Engineer: The target is a coiled coil domain-containing protein from Anaerolineae, possibly just one domain of it: MTEKEQYQSTVKAHLADWQAQIGQLKARLDKPTTTANTDYEQHFKELTRSLEEIQRKLQQLQRASEIGWEGLKLELDKALIAWRSNFEQIQAEILKTDEPV

The starting design is a 92-residue minibinder: SELRKELKKRGKINKKNGTAVIYISYGSSIFFLSVIRDSKKSPKYRVSLEALPNSSTSKEEVKEILEVMLEDLKEEFPEAYEDAVEQLKEQQ

This is the structural model for those sequences.
């Protein structure tokens, strides 16, 4: 495997895991509540959109040469960090509702 | 060592609202160390390490990467540091 191919495989594994984590987090929001959750719905839309953008960049990276892929790697790295940070913030907000009332 | 110096330059942290994500890319390996406040429990912070080491990243290099990530956490988010150290010891 080339270094580029190993990076692609690594990112693909993260994306698969992150999609499962989104599903788990959404399941926590389905608790019985009268409170609107439109703020979280928008956040999930952005998380999903960001994953789709990362997937598209991976497709571009597959077509890039070993010389030309470093710029795409930097873009992907930034997108991965941003996604993870946003997910962690949303998860932290949801965990606050896990306290007994 | 020369590896540790390079890792310290490459380490990235994003800290917001009681969470932090530390990121290091080394070769084809990517490491995320995430901490999130768990409002109900001791430890206060839940720690997650996501890593897919490849065949080119040795066990010693993984350990060095984790040490650098913990140093960055200690500097930028010290209240989560002790929880992170405790939880990562259990993974060894």

Where does it sit?

Analyst: Its strands and loops lie against the target's helices, around target H14, W18, I81 and R84. All structures and binding outcomes here are computed, not measured.

Engineer: What is predicted for binding with the binder replacements F32Y+S34R?

Analyst: Decline. On strand 3, binder F32 rests against target H14, W18, L80, I81 and R84, while binder S34 hydrogen-bonds to target E88. The variant has no reliable pose. An added hydroxyl or a bulky arginine may fit poorly, but their effects cannot be separated.

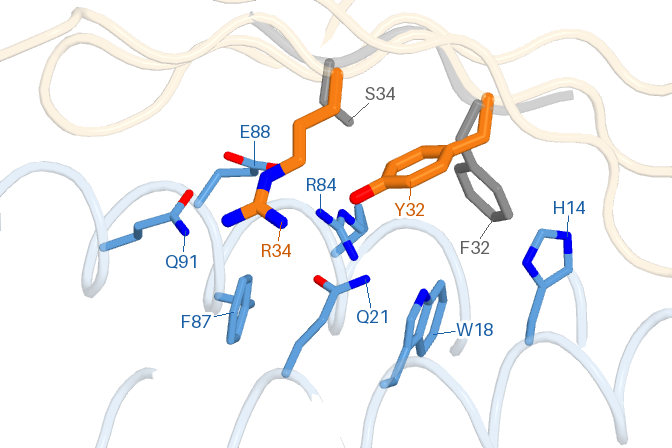
F32Y+S34R is overlaid on the earlier pose near target H14, W18 and E88, with old side chains gray, new ones orange and target residues blue. Here and below, any dashes link polar atoms that lie close in one sampled model; the description keeps to bonds found in a majority of the models.

Engineer: What is the expected effect of K16L+K40Y+E50Q?

Analyst: Binding is expected to weaken. Binder K16 and K40 originally touch target Q89 and D98. Binder E50, on strand 4, hydrogen-bonds to target H14, W18 and Q21 and forms a salt bridge with R84. Glutamine lacks the charge for that bridge, a possible cause, though the variant's placement is uncertain.

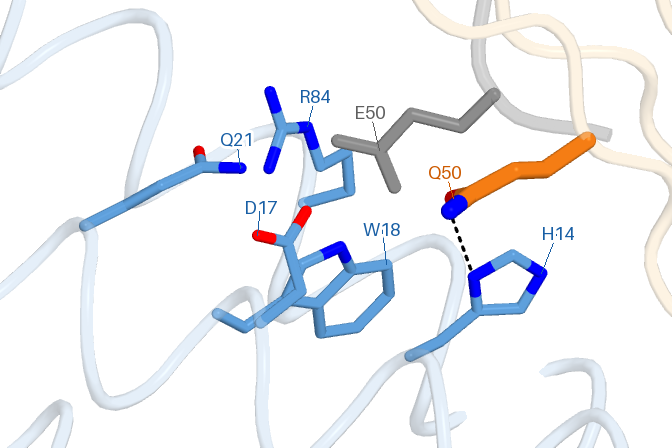
E50Q is shown with target H14, W18, Q21 and R84.

Engineer: Would K16G+F32Y bind less well than the best design so far?

Analyst: Yes, less well, as modelled. No dependable pose emerges. Glycine removes the side chain touching target Q89 and could loosen strand 1, while tyrosine brings a hydroxyl toward largely nonpolar packing. Either could be responsible.

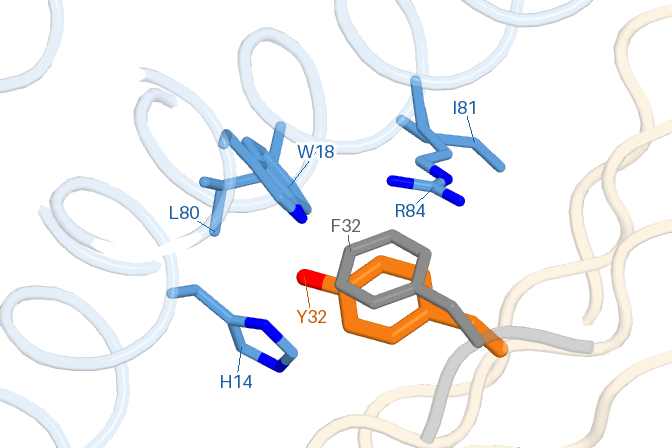
F32Y is shown among target H14, W18, L80, I81 and R84.

Engineer: Give me a verdict on the prediction on I30V+E50R.

Analyst: Decline. Binder I30 lies against target Y7 and T10, and valine has less reach. Arginine at binder position 50 reverses the charge facing target R84. Repulsion is plausible, but there is no trustworthy pose to confirm it.

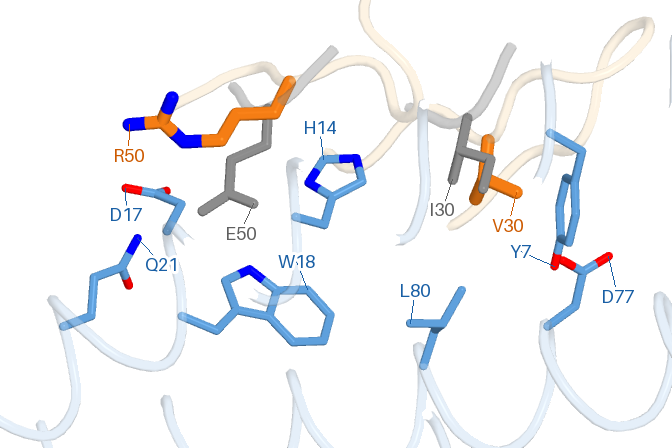
I30V+E50R is overlaid on the earlier pose near target Y7, H14 and W18.

Engineer: What should I expect from K12Q+E50D+N54S?

Analyst: About the same predicted binding, so the starting design stays. Binder position 12 loses its packing against target I81, and position 54 its hydrogen bond to target Q6. The shorter binder D50 gives up glutamate's hydrogen bonds but keeps the salt bridge to target R84, suggesting that charge matters more there.

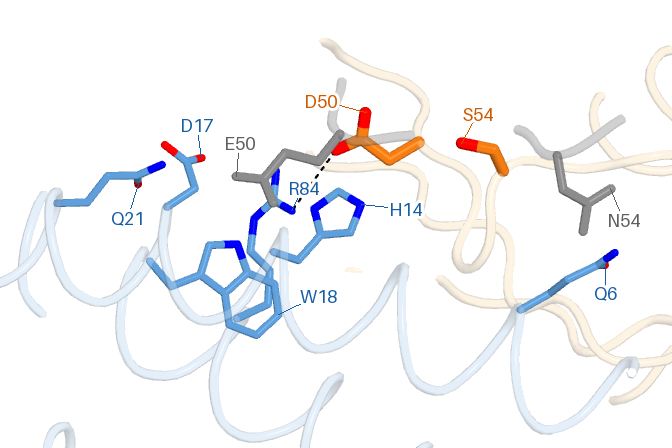
E50D+N54S is shown with target Q6, W18 and R84.

Engineer: Would Y23M+S55A bind less well?

Analyst: No, it is predicted to bind far better, and becomes the best design so far. On strand 2, binder M23 packs against target D77 and I81 as tyrosine does, but without the hydrogen bond to D77. Flexible, nonpolar methionine may settle better against the helix. Binder position 55 loses only a faint contact with target Q6, though neither replacement is tested alone.

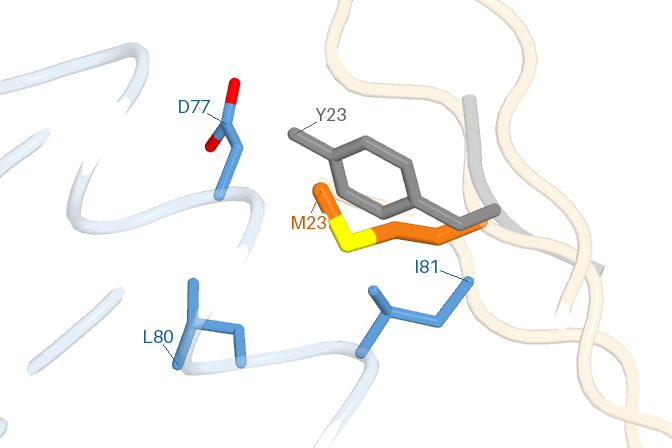
Y23M is shown beside target D77, L80 and I81.

Engineer: What change is predicted for S28R+N54M?

Analyst: None, essentially, so neither is kept. Binder R28 loses serine's hydrogen bond to target Q6 but retains the backbone bond to target T10. Binder M54 makes no lasting contact. These loop side chains seem to contribute little.

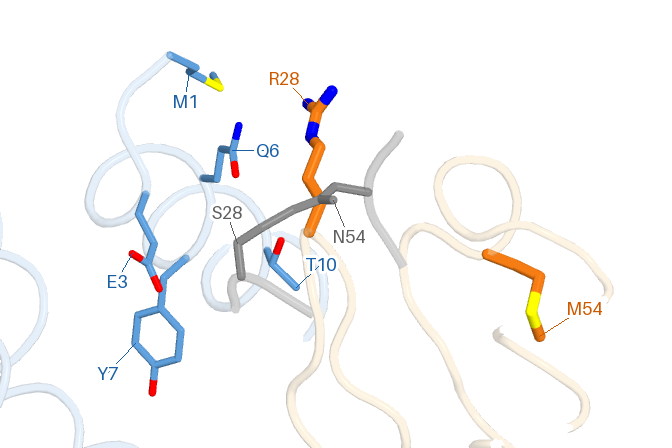
S28R+N54M is shown near target Q6, Y7 and T10.

Engineer: How is F32L+S34L expected to affect binding?

Analyst: It is expected to diminish it greatly, and the variant cannot be placed reliably. One leucine removes the aromatic ring against target H14 and W18, the other the hydroxyl bonded to target E88. Nonpolar character alone is apparently insufficient for this pair.

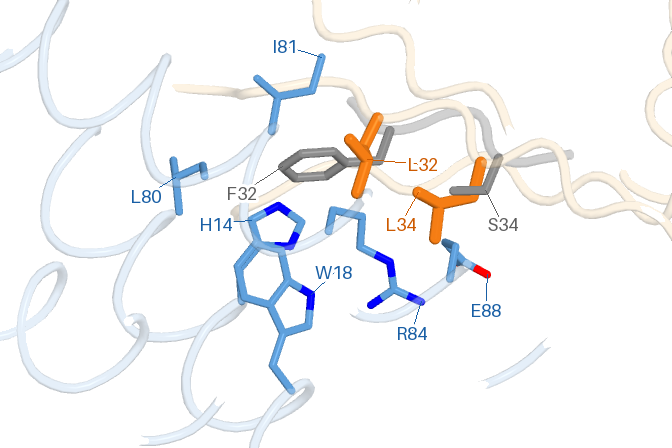
F32L+S34L is overlaid on the earlier pose near target H14, W18 and E88.

Engineer: Would V21S+F32Y weaken binding?

Analyst: Yes, greatly, in the prediction. Binder V21 on strand 2 nestles against target I81, R84, S85 and E88, whereas the smaller, polar serine only grazes S85 and E88. Binder Y32 keeps target H14, W18 and R84 but loses L80. Reduced packing at either position could explain it.

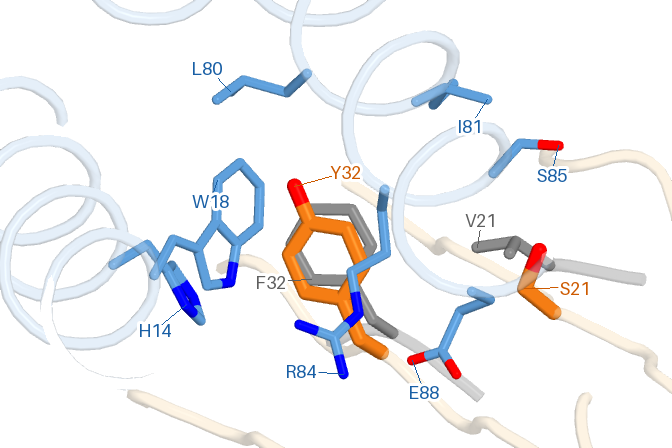
V21S+F32Y is shown with target W18, L80, I81 and S85.

Engineer: Briefly, what is predicted for F32K+L52V?

Analyst: A large decline. Lysine puts a charge where the binder's ring meets target W18 and L80, close to positive R84. Valine shortens a loop side chain touching target A13 and H14. The lysine looks more disruptive, but that is inference without a credible pose.

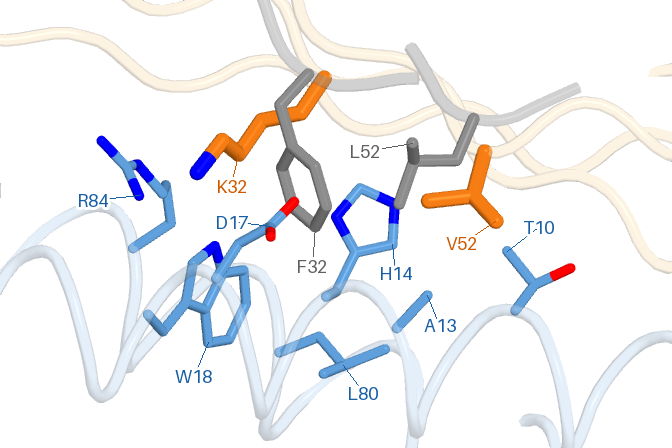
F32K+L52V is overlaid on the earlier pose near target A13, H14, W18 and R84.

Engineer: What is the expected effect of M23R+R46N?

Analyst: Much weaker predicted binding. Binder R46 only brushes target L95, while binder M23 packs against target D77 and I81. Arginine at 23 might pair with D77, yet its charged end may suit I81 poorly. The variant's own contacts are unresolved.

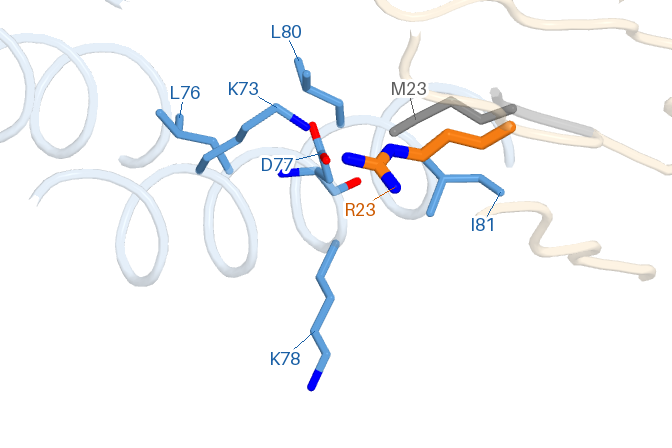
M23R is overlaid on the earlier pose near target K73, D77 and I81.

Engineer: Would G11V+S28G bind less well than the best design so far?

Analyst: No, it is predicted to bind better, and both replacements carry forward. Binder G28 loses contacts with target Q6 and Y7 but keeps the backbone hydrogen bond to T10. Binder position 11 has no stable contact before or after, and binder R46 now packs against target L95. The loops may settle more comfortably, but the contacts do not clearly explain the gain.

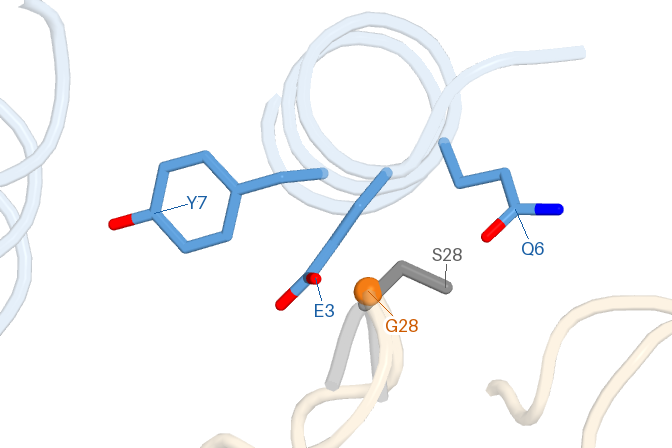
S28G is shown near target E3, Q6 and Y7.

Engineer: What is the prediction for G27N+E50V?

Analyst: Decline. Binder position 27 skims target E3 and Q6 either way. Binder V50 loses the hydrogen bonds to target W18 and Q21 and the salt bridge to R84. New contacts elsewhere, including a bridge from binder R10 to target E3, apparently do not compensate.

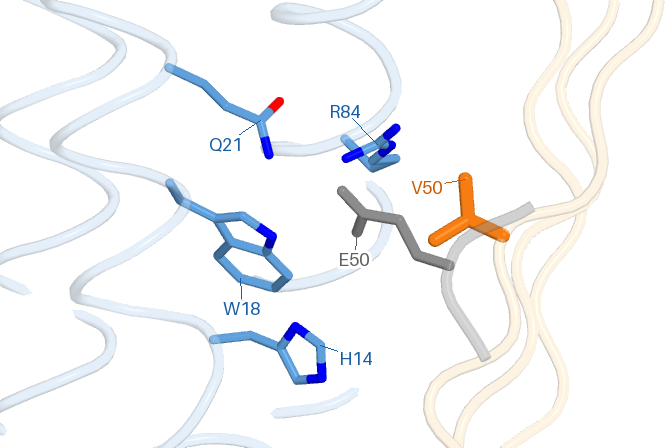
E50V is shown with target H14, W18, Q21 and R84.

Engineer: What should I expect from I13L+N54P?

Analyst: Little change in predicted binding, so neither is kept. Binder position 13 hardly reaches target I81 with either side chain. Binder P54 gains packing against target Q6, while binder K40 loses its contact with target E99. These exchanges appear peripheral.

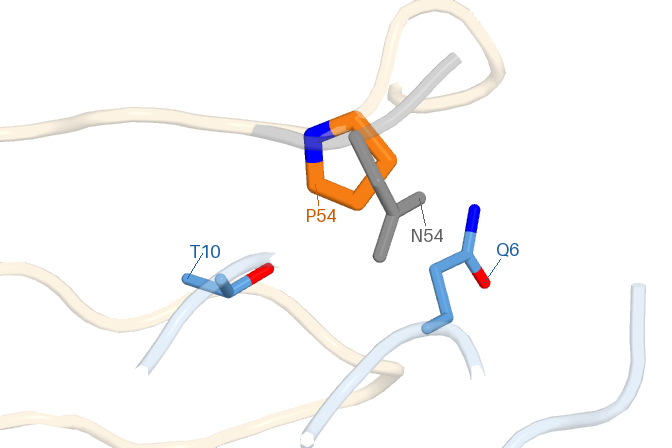
N54P is shown beside target Q6 and T10.

Engineer: Would S25F+F32N bind less well?

Analyst: Yes, far less well, as computed. Phenylalanine cannot make binder S25's hydrogen bond to target K73, and small, polar asparagine lacks binder F32's broad surface for target H14, W18, L80 and R84. With no reliable pose, either remains a possible cause.

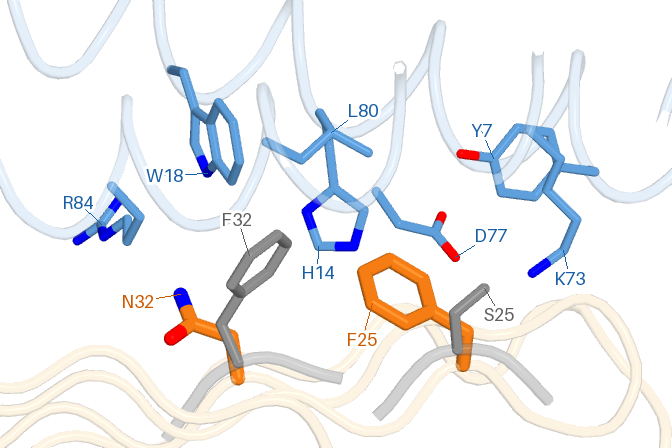
S25F+F32N is shown with target H14, W18, K73 and L80.

Engineer: What is predicted for I36T+A51G+A55S?

Analyst: Improvement, and all three are kept. On strand 3, binder T36 trades isoleucine's packing against target E88 and Q91 for a hydrogen bond to E88, still touching A92. Binder S34 loses its own bond to E88. Binder G51 grazes target H14, binder S55 has no steady partner, and binder R46 no longer sits near the like-charged target R28. Threonine may suit this polar patch, but its share is not isolated.

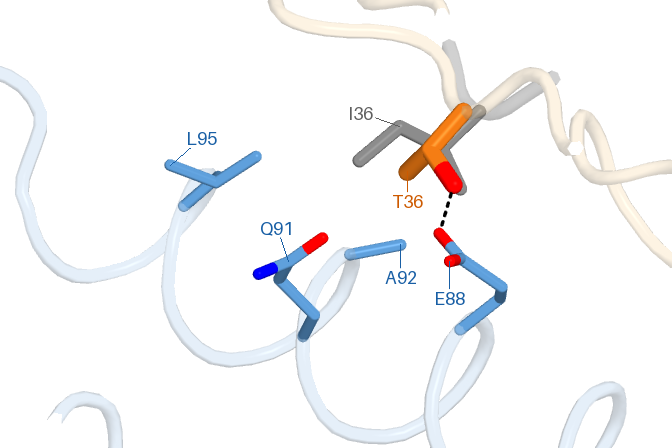
I36T is shown with target E88, Q91, A92 and L95.

Engineer: Which design is best overall?

Analyst: The one carrying G11V+Y23M+S28G+I36T+A51G, with position 55 back to serine. Its modelled interface is confident, and it is predicted to bind far better than the start: SELRKELKKRVKINKKNGTAVIMISYGGSIFFLSVTRDSKKSPKYRVSLEGLPNSSTSKEEVKEILEVMLEDLKEEFPEAYEDAVEQLKEQQ

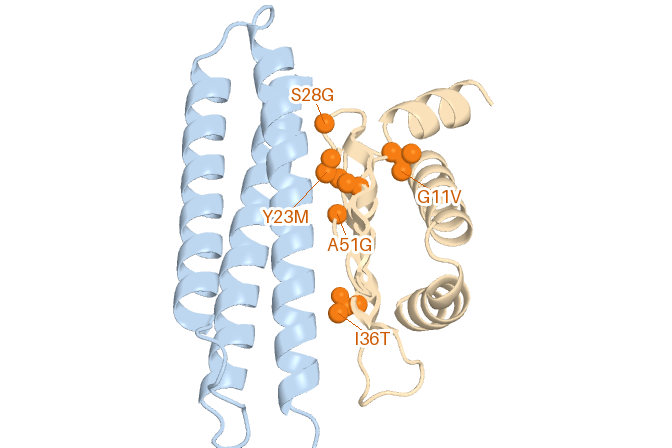
The final complex shows the target in pale blue and the binder in pale orange, with side chains that differ from the start as orange spheres.

Engineer: What does this target want from a binder?

Analyst: The predictions favor a nonpolar center on the binder's strands: F32 against target H14, W18, L80 and R84, V21 against target I81 and S85, and M23 against target D77 and I81. Beside it, they favor an acidic side chain at binder position 50, facing target R84.

Toward the edges, they favor small binder residues: G28, whose backbone bonds to target T10, S25 with a hydroxyl for target K73 and D77, and T36 with one for target E88. Binder position 54 appears tolerant.

They argue against removing the negative charge at binder position 50, placing serine at 21 or arginine at 23, and exchanging F32 for tyrosine, leucine, lysine or asparagine. Every variant combines replacements, so these preferences are inferences, best supported where the pattern repeats, at positions 32 and 50.